# Mutating an antibody Fv against an actinomycete oxidoreductase

The site on this FAD-dependent pyridine nucleotide-disulfide oxidoreductase from Actinomycetes poses a mixed chemical problem. Acidic and basic side chains lie among leucines and valines, so a binder must cover nonpolar surface while accommodating nearby charges. The target sequence may represent just one domain of the enzyme.

Target: MKGQPMVSETHVRELLESSYEDAHLILEMGQLSVIDGASAEKDESALVVATARELRESHDVAHVNDEELTSIAALLDDRIAKLGA

Starting Fv: VH: DVQLQESGPSLVKPSQTLSLTCSVTGDFISRNAWSWIRKFPGNRLEYMGYVIYSGDPIYNPSLKSRISITRDTSKNQYYLDLNSVTTEDTATYYCANILNFYWGQGTLVTVSA VL: DIVLTQSPATLSVTPGNSVSLSCRASQSASLHLHWYQQKSHESPRLLIKYATMRASGIPSRFRGRGRGTRFRLSINSVETEDFGMYFCQQDSSFPDTFGGGTKLEIK

Co-folded model of the target and the binder:
Amino acid sequence: MKGQPMVSETHVRELLESSYEDAHLILEMGQLSVIDGASAEKDESALVVATARELRESHDVAHVNDEELTSIAALLDDRIAKLGA
Amino acid sequence: DVQLQESGPSLVKPSQTLSLTCSVTGDFISRNAWSWIRKFPGNRLEYMGYVIYSGDPIYNPSLKSRISITRDTSKNQYYLDLNSVTTEDTATYYCANILNFYWGQGTLVTVSA
Amino acid sequence: DIVLTQSPATLSVTPGNSVSLSCRASQSASLHLHWYQQKSHESPRLLIKYATMRASGIPSRFRGRGRGTRFRLSINSVETEDFGMYFCQQDSSFPDTFGGGTKLEIK
């Protein structure tokens, strides 16, 4: 049984609604944040959890409802767990 | 773009250690988790294990006593050591990353006397 | 370990027709099921991740469906470059496992 989830619907919504050209959801020093893609790709310590482009290229997430946001957050949380974060 | 390339010997004798290197370009290995997967003759695939971003390995229990996966972040490489090989370890070995599902080209390793 | 059973083992099709490939899991993999294509002497190429999400650059004729224990890969209007081996992979429960593959061949 895993503890408290790291990724929330709010993180996913912030990622998809960001004004950055290709927003990245990153994990750095135990904290999740949404930053611009150029900054994320230059940061050697930032674990890229997901990008807005990746999520938007899926037809399932083009205009997501709350159920889809929950599902995406759970997938991203599992992704973090597999990385050992 | 990210590229993974396996290297190492193509022929290993029984009872020896099989040692392979995966060289990664286009990303930092500290930012992902990195796996070894092998494909046997007959198209069966086996997930051997991976290293997480901290460098800690996670091994398939079927291989735990024989397998070691390590990395060198300064060279942007990670490694497979498989001890005490037999002819049943003959396979194509692939490196792959977990987040992006990229695979290397694969390297055939034959274990033969 | 989650056992993935792919069917059929071989599927013969005339280009232009459509096919559906099956992958069944021995216990739930939720959405953690991925589809690959592998041609002779090439590495696996990701087609679909997380059951339904097409990988970057994959033509829309490839569609994934399913959740839990039953998954399908559809290829609409098969093209000559689509012939080869198709594998499913789960990463819901470690160790990750793969199906035995479906060979798609020209009829």

All structures and outcomes here are model predictions, plausible but untested by experiment. Numbering is sequential along each chain, and binder residues are marked VH or VL. Each mutant is built on, and compared with, the best design so far.

## VL A29V

VL A29V leaves predicted binding essentially unchanged and is not kept. Neither side chain makes steady contact with the target from this CDR-L1 position.

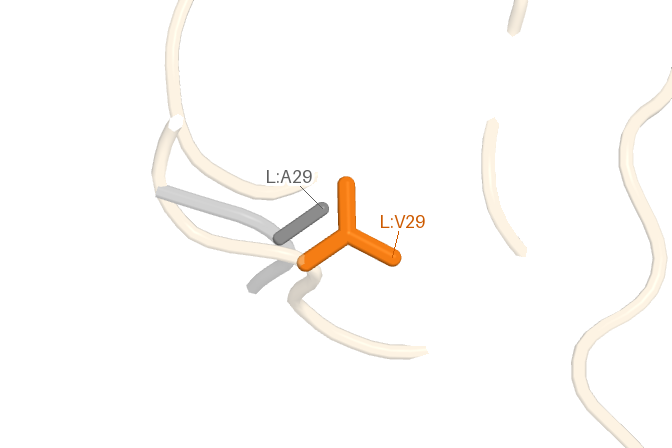
VL A29V, with the old side chain gray and the new one orange; target residues, blue in these close-ups, are too distant to appear. Only one of the repeated predictions is pictured each time, with dashes for its possible hydrogen bonds; only those that persist from model to model count as bonds in the text.

## VL H32N

VL H32N outperforms in silico and becomes the best design so far. VL His32 both packs against target Asp78 and hydrogen-bonds to it, whereas asparagine keeps only the bond. A compact amide may serve this carboxylate more comfortably than a ring does.

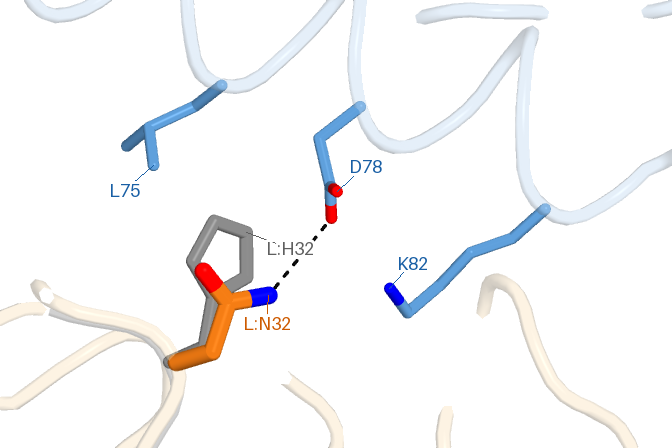
VL H32N beside target Leu75, Asp78 and Lys82.

## VH R31W

With VH R31W, predicted affinity falls sharply, and the mutation is discarded. VH Arg31 hydrogen-bonds to the backbone of target Ala40 and Asp43 and lies against Glu44 and Ala46. The mutant cannot be placed reliably on the target, so its contacts are unknown. A rigid indole probably cannot replace arginine's flexible reach and multiple donors.

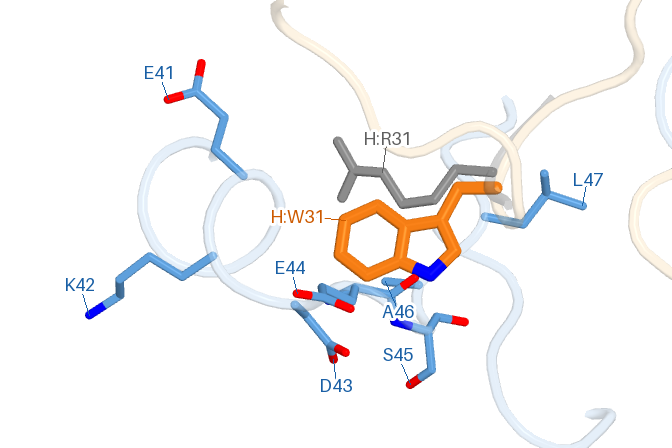
VH R31W overlaid on the earlier design's pose, near target residues Glu41 to Leu47.

## VH N32S/Y53H

VH N32S/Y53H is predicted to be tolerated, without displacing the best design so far. VH position 32 only grazes the target with either residue. VH His53 preserves tyrosine's packing on target Leu47 and its backbone-to-backbone bond with Leu83, adding contact with Ala85 and another bond to the Leu83 backbone. These gains may be offset elsewhere, as VH Ala33 stops packing on target Leu83 and VL Lys49 on target Glu54.

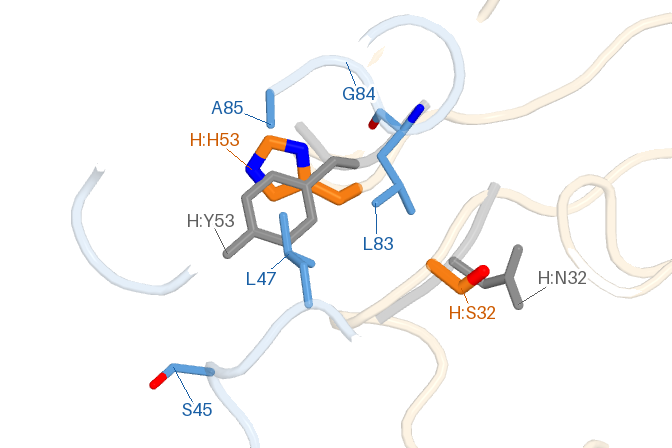
VH N32S/Y53H near target Leu47, Leu83, Gly84 and Ala85.

## VH R31L

Predicted binding is weaker for VH R31L, so arginine stays. Leucine merely brushes target Glu44, Ala46 and Leu47, and its side chain cannot replace the bonds to the Ala40 and Asp43 backbone. This stretch of the target appears to need hydrogen-bond donors.

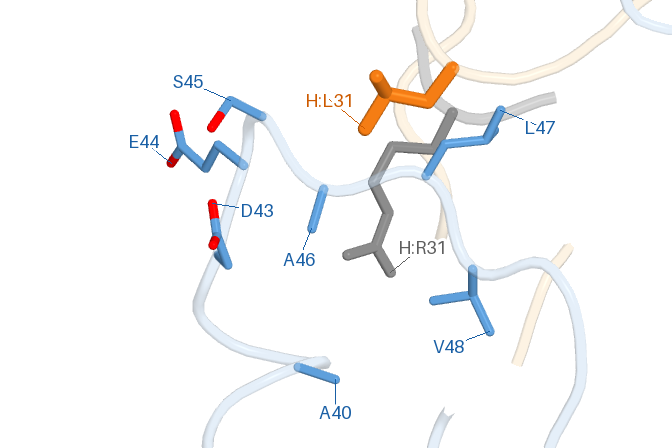
VH R31L beside target Ala40, Asp43, Glu44 and Ala46.

## VL M53T

VL M53T underperforms in silico and is dropped. VL Met53 rests on target Ser58 and His59, while threonine reaches only Ser58. VL Lys49 also loses its packing on target Glu54. The short, branched side chain probably covers too little of this surface.

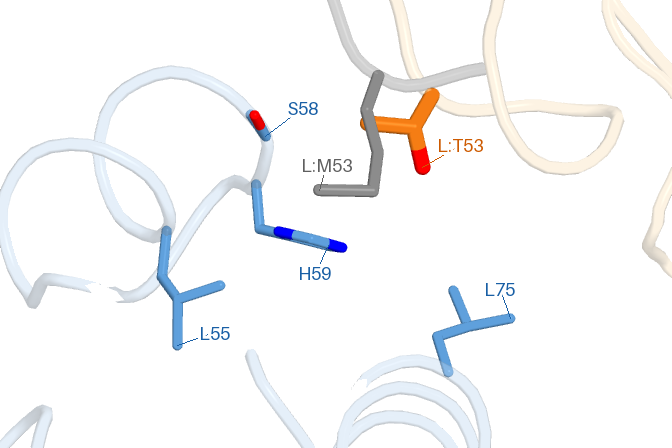
VL M53T near target Ser58, His59 and Leu75.

## VH Y53V/VL Y50I

The double mutant VH Y53V/VL Y50I is computed to be neutral and is not adopted. VH Val53 retains contact with target Leu47 and the backbone bond to Leu83, on which it also packs. VL Ile50 takes over tyrosine's contact with target Leu75, and VH Arg31 gains a bond to the target's Ala46 backbone. Aliphatic groups seem adequate against these leucines, although the two mutations could mask each other.

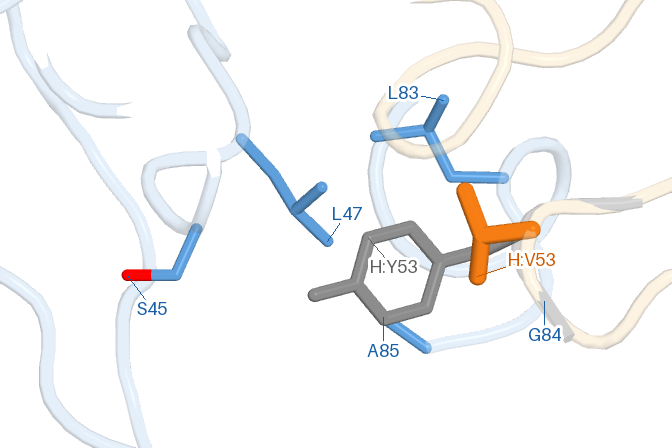
The VH Y53V mutation near target Leu47, Leu83 and Ala85.

## VH F28K

Predicted affinity holds level with VH F28K, which is not retained. VH Phe28 packs on target Glu44, but lysine hardly reaches it and forms no salt bridge. Elsewhere, VL Met53 gains contact with target Leu75, VH Ala33 loses target Leu83, and VH Arg31 loses target Ala40 and Glu44. The phenyl ring appears dispensable.

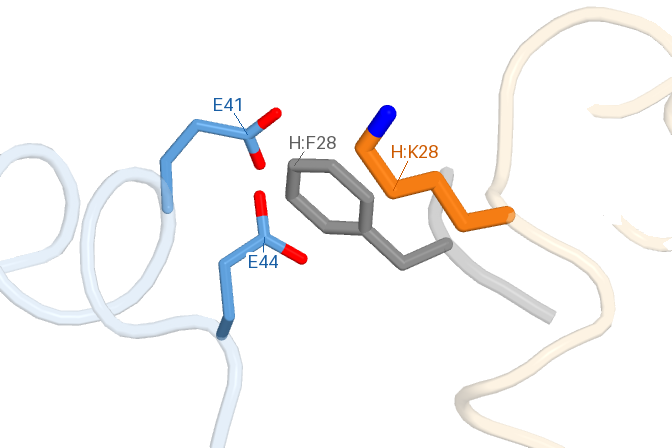
VH F28K beside target Glu41 and Glu44.

## VL L31K/M53N

VL L31K/M53N is computed to be unfavorable and is set aside. VL position 31 has no lasting target contact before or after. VL Asn53 only skims target Ser58, His59 and Leu75, and VL Lys49 again stops packing on target Glu54. Given the threonine result, losing methionine's long nonpolar chain is the likelier cause, though the pair does not isolate it.

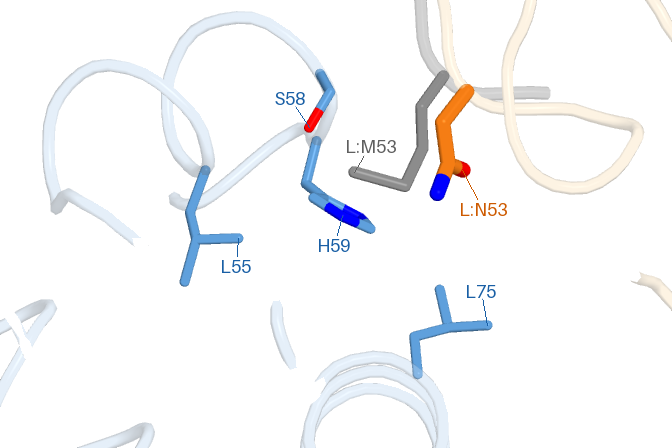
The VL M53N mutation near target Ser58, His59 and Leu75.

## VL T52S

VL T52S makes no appreciable difference in silico, so threonine remains. Neither residue engages the target steadily, and the missing methyl group has no evident role at the interface.

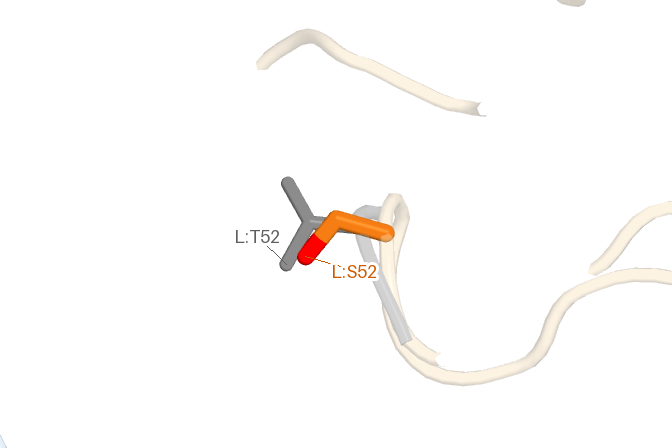
VL T52S, with no target residue near enough to be drawn.

## VH L99V

Predicted affinity rises with VH L99V, making this mutant the best design so far. Leucine and valine both pack on target Arg79 and Leu83, so the contacts do not explain the gain. The shorter side chain may simply fit more easily.

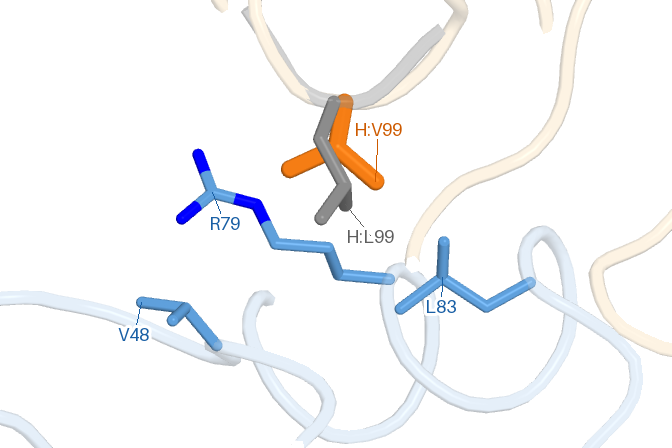
VH L99V near target Val48, Arg79 and Leu83.

## VH S30Y/R31H

VH S30Y/R31H is predicted to be damaging and is not carried forward. VH Tyr30 packs on target Glu44, which serine scarcely reached, while VH Phe28 loses that contact. VH His31 keeps the bond to the target's Asp43 backbone but gives up the Ala40 bond and the Glu44 packing. Losing arginine plausibly explains the decline, as with the other replacements here, but the tyrosine may contribute.

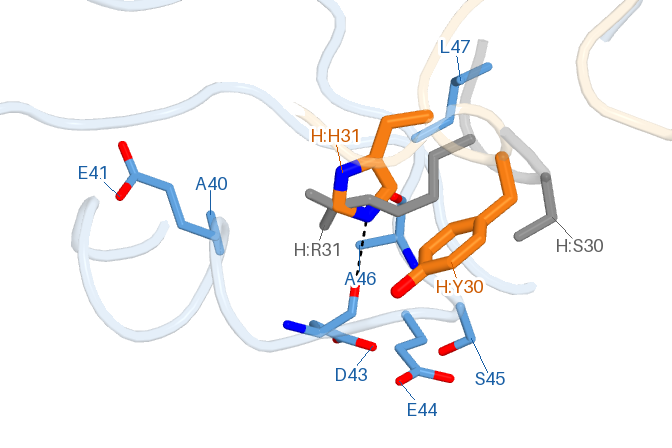
VH S30Y/R31H beside target Ala40, Asp43 and Glu44.

## VH Y50F/VL Y50G

Binding is predicted to weaken with VH Y50F/VL Y50G, and both tyrosines stay. VH position 50 makes only glancing contact with target Lys82 either way. VL Gly50, lacking a side chain, surrenders nearly all contact with target Leu75. Since isoleucine maintained that packing in a tolerated mutant, the lost bulk is the probable cause, although neither mutation is tested alone.

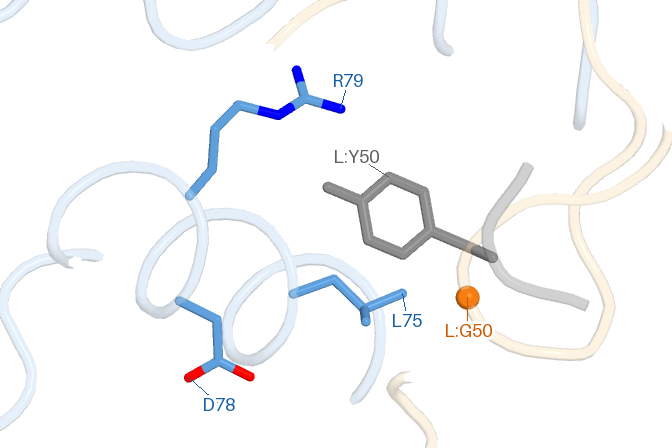
The VL Y50G mutation near target Leu75, Asp78 and Arg79.

## VH I98V/N100F

VH I98V/N100F is predicted to be advantageous and becomes the best design so far. VH Val98 packs on target Lys82 just as isoleucine did. VH Asn100 had no stable target contact, whereas phenylalanine lies against target Val48 and Arg79, partners well suited to an aromatic ring. VH Val99 also gains contact with target Lys82, and new hydrogen bonds join VL Tyr50 to target Asp78 and VH Arg31 to the target's Ala46 backbone. The ring is an attractive explanation, but the credit belongs to the pair.

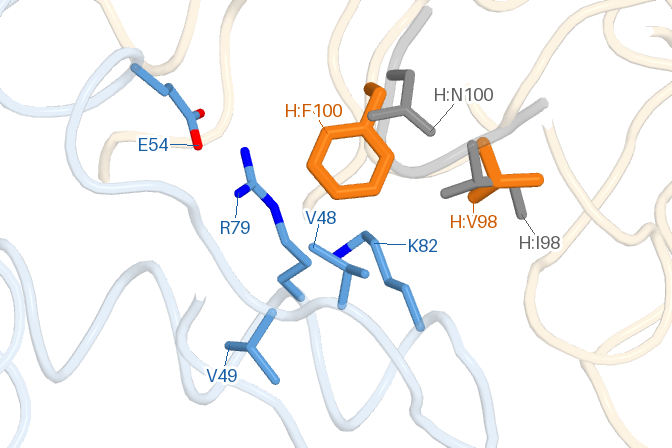
VH I98V/N100F near target Val48, Arg79 and Lys82.

## VL S56V

VL S56V performs about equally in silico and is left out. Serine's hydrogen bond to target Glu57 gives way to valine packing on the same residue, and VH Val99 gains a backbone hydrogen bond to target Arg79. The exchange appears roughly even.

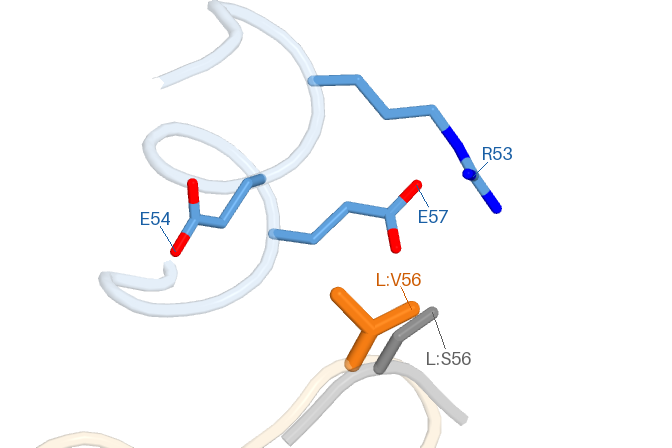
VL S56V beside target Arg53, Glu54 and Glu57.

## The final design

The best design overall combines VL H32N with VH I98V/L99V/N100F. Its predicted binding is far stronger than that of the starting Fv, and its interface is modelled with confidence.

Final Fv: VH: DVQLQESGPSLVKPSQTLSLTCSVTGDFISRNAWSWIRKFPGNRLEYMGYVIYSGDPIYNPSLKSRISITRDTSKNQYYLDLNSVTTEDTATYYCANVVFFYWGQGTLVTVSA VL: DIVLTQSPATLSVTPGNSVSLSCRASQSASLNLHWYQQKSHESPRLLIKYATMRASGIPSRFRGRGRGTRFRLSINSVETEDFGMYFCQQDSSFPDTFGGGTKLEIK

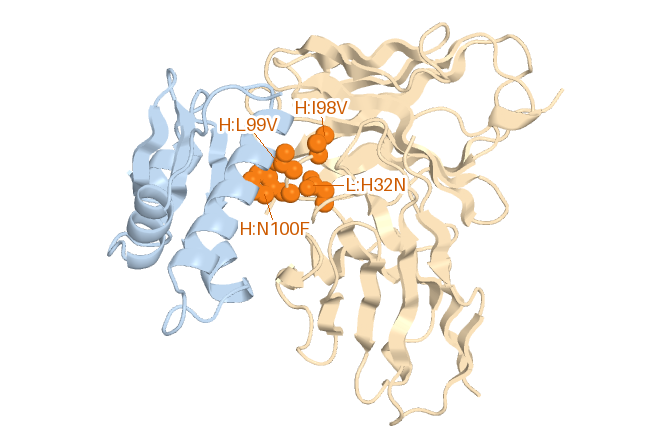
The final complex, with the target pale blue, the binder pale orange and the mutated side chains as orange spheres.

## What this target wants from a binder

The predictions favor a nonpolar CDR-H3, with compact valines at VH 98 and 99 against target Arg79, Lys82 and Leu83, and phenylalanine at VH 100 over target Val48 and Arg79. VH 53 bonds to target Leu83 through its backbone and appears to accept several side chains that still cover Leu47.

Polar contacts favor arginine at VH 31, facing the backbone of target Ala40, Asp43 and Ala46, and asparagine at VL 32, facing target Asp78. VL Lys49 supplies a salt bridge to target Glu54, though no mutant tests it. VL 50 seems to need bulk against target Leu75, and VL 53 methionine's reach across target Ser58 and His59.

The models argue against replacing VH Arg31, above all with tryptophan, against short polar residues at VL 53, and probably against glycine at VL 50. Conservative mutations away from the contact surface offer no predicted gain.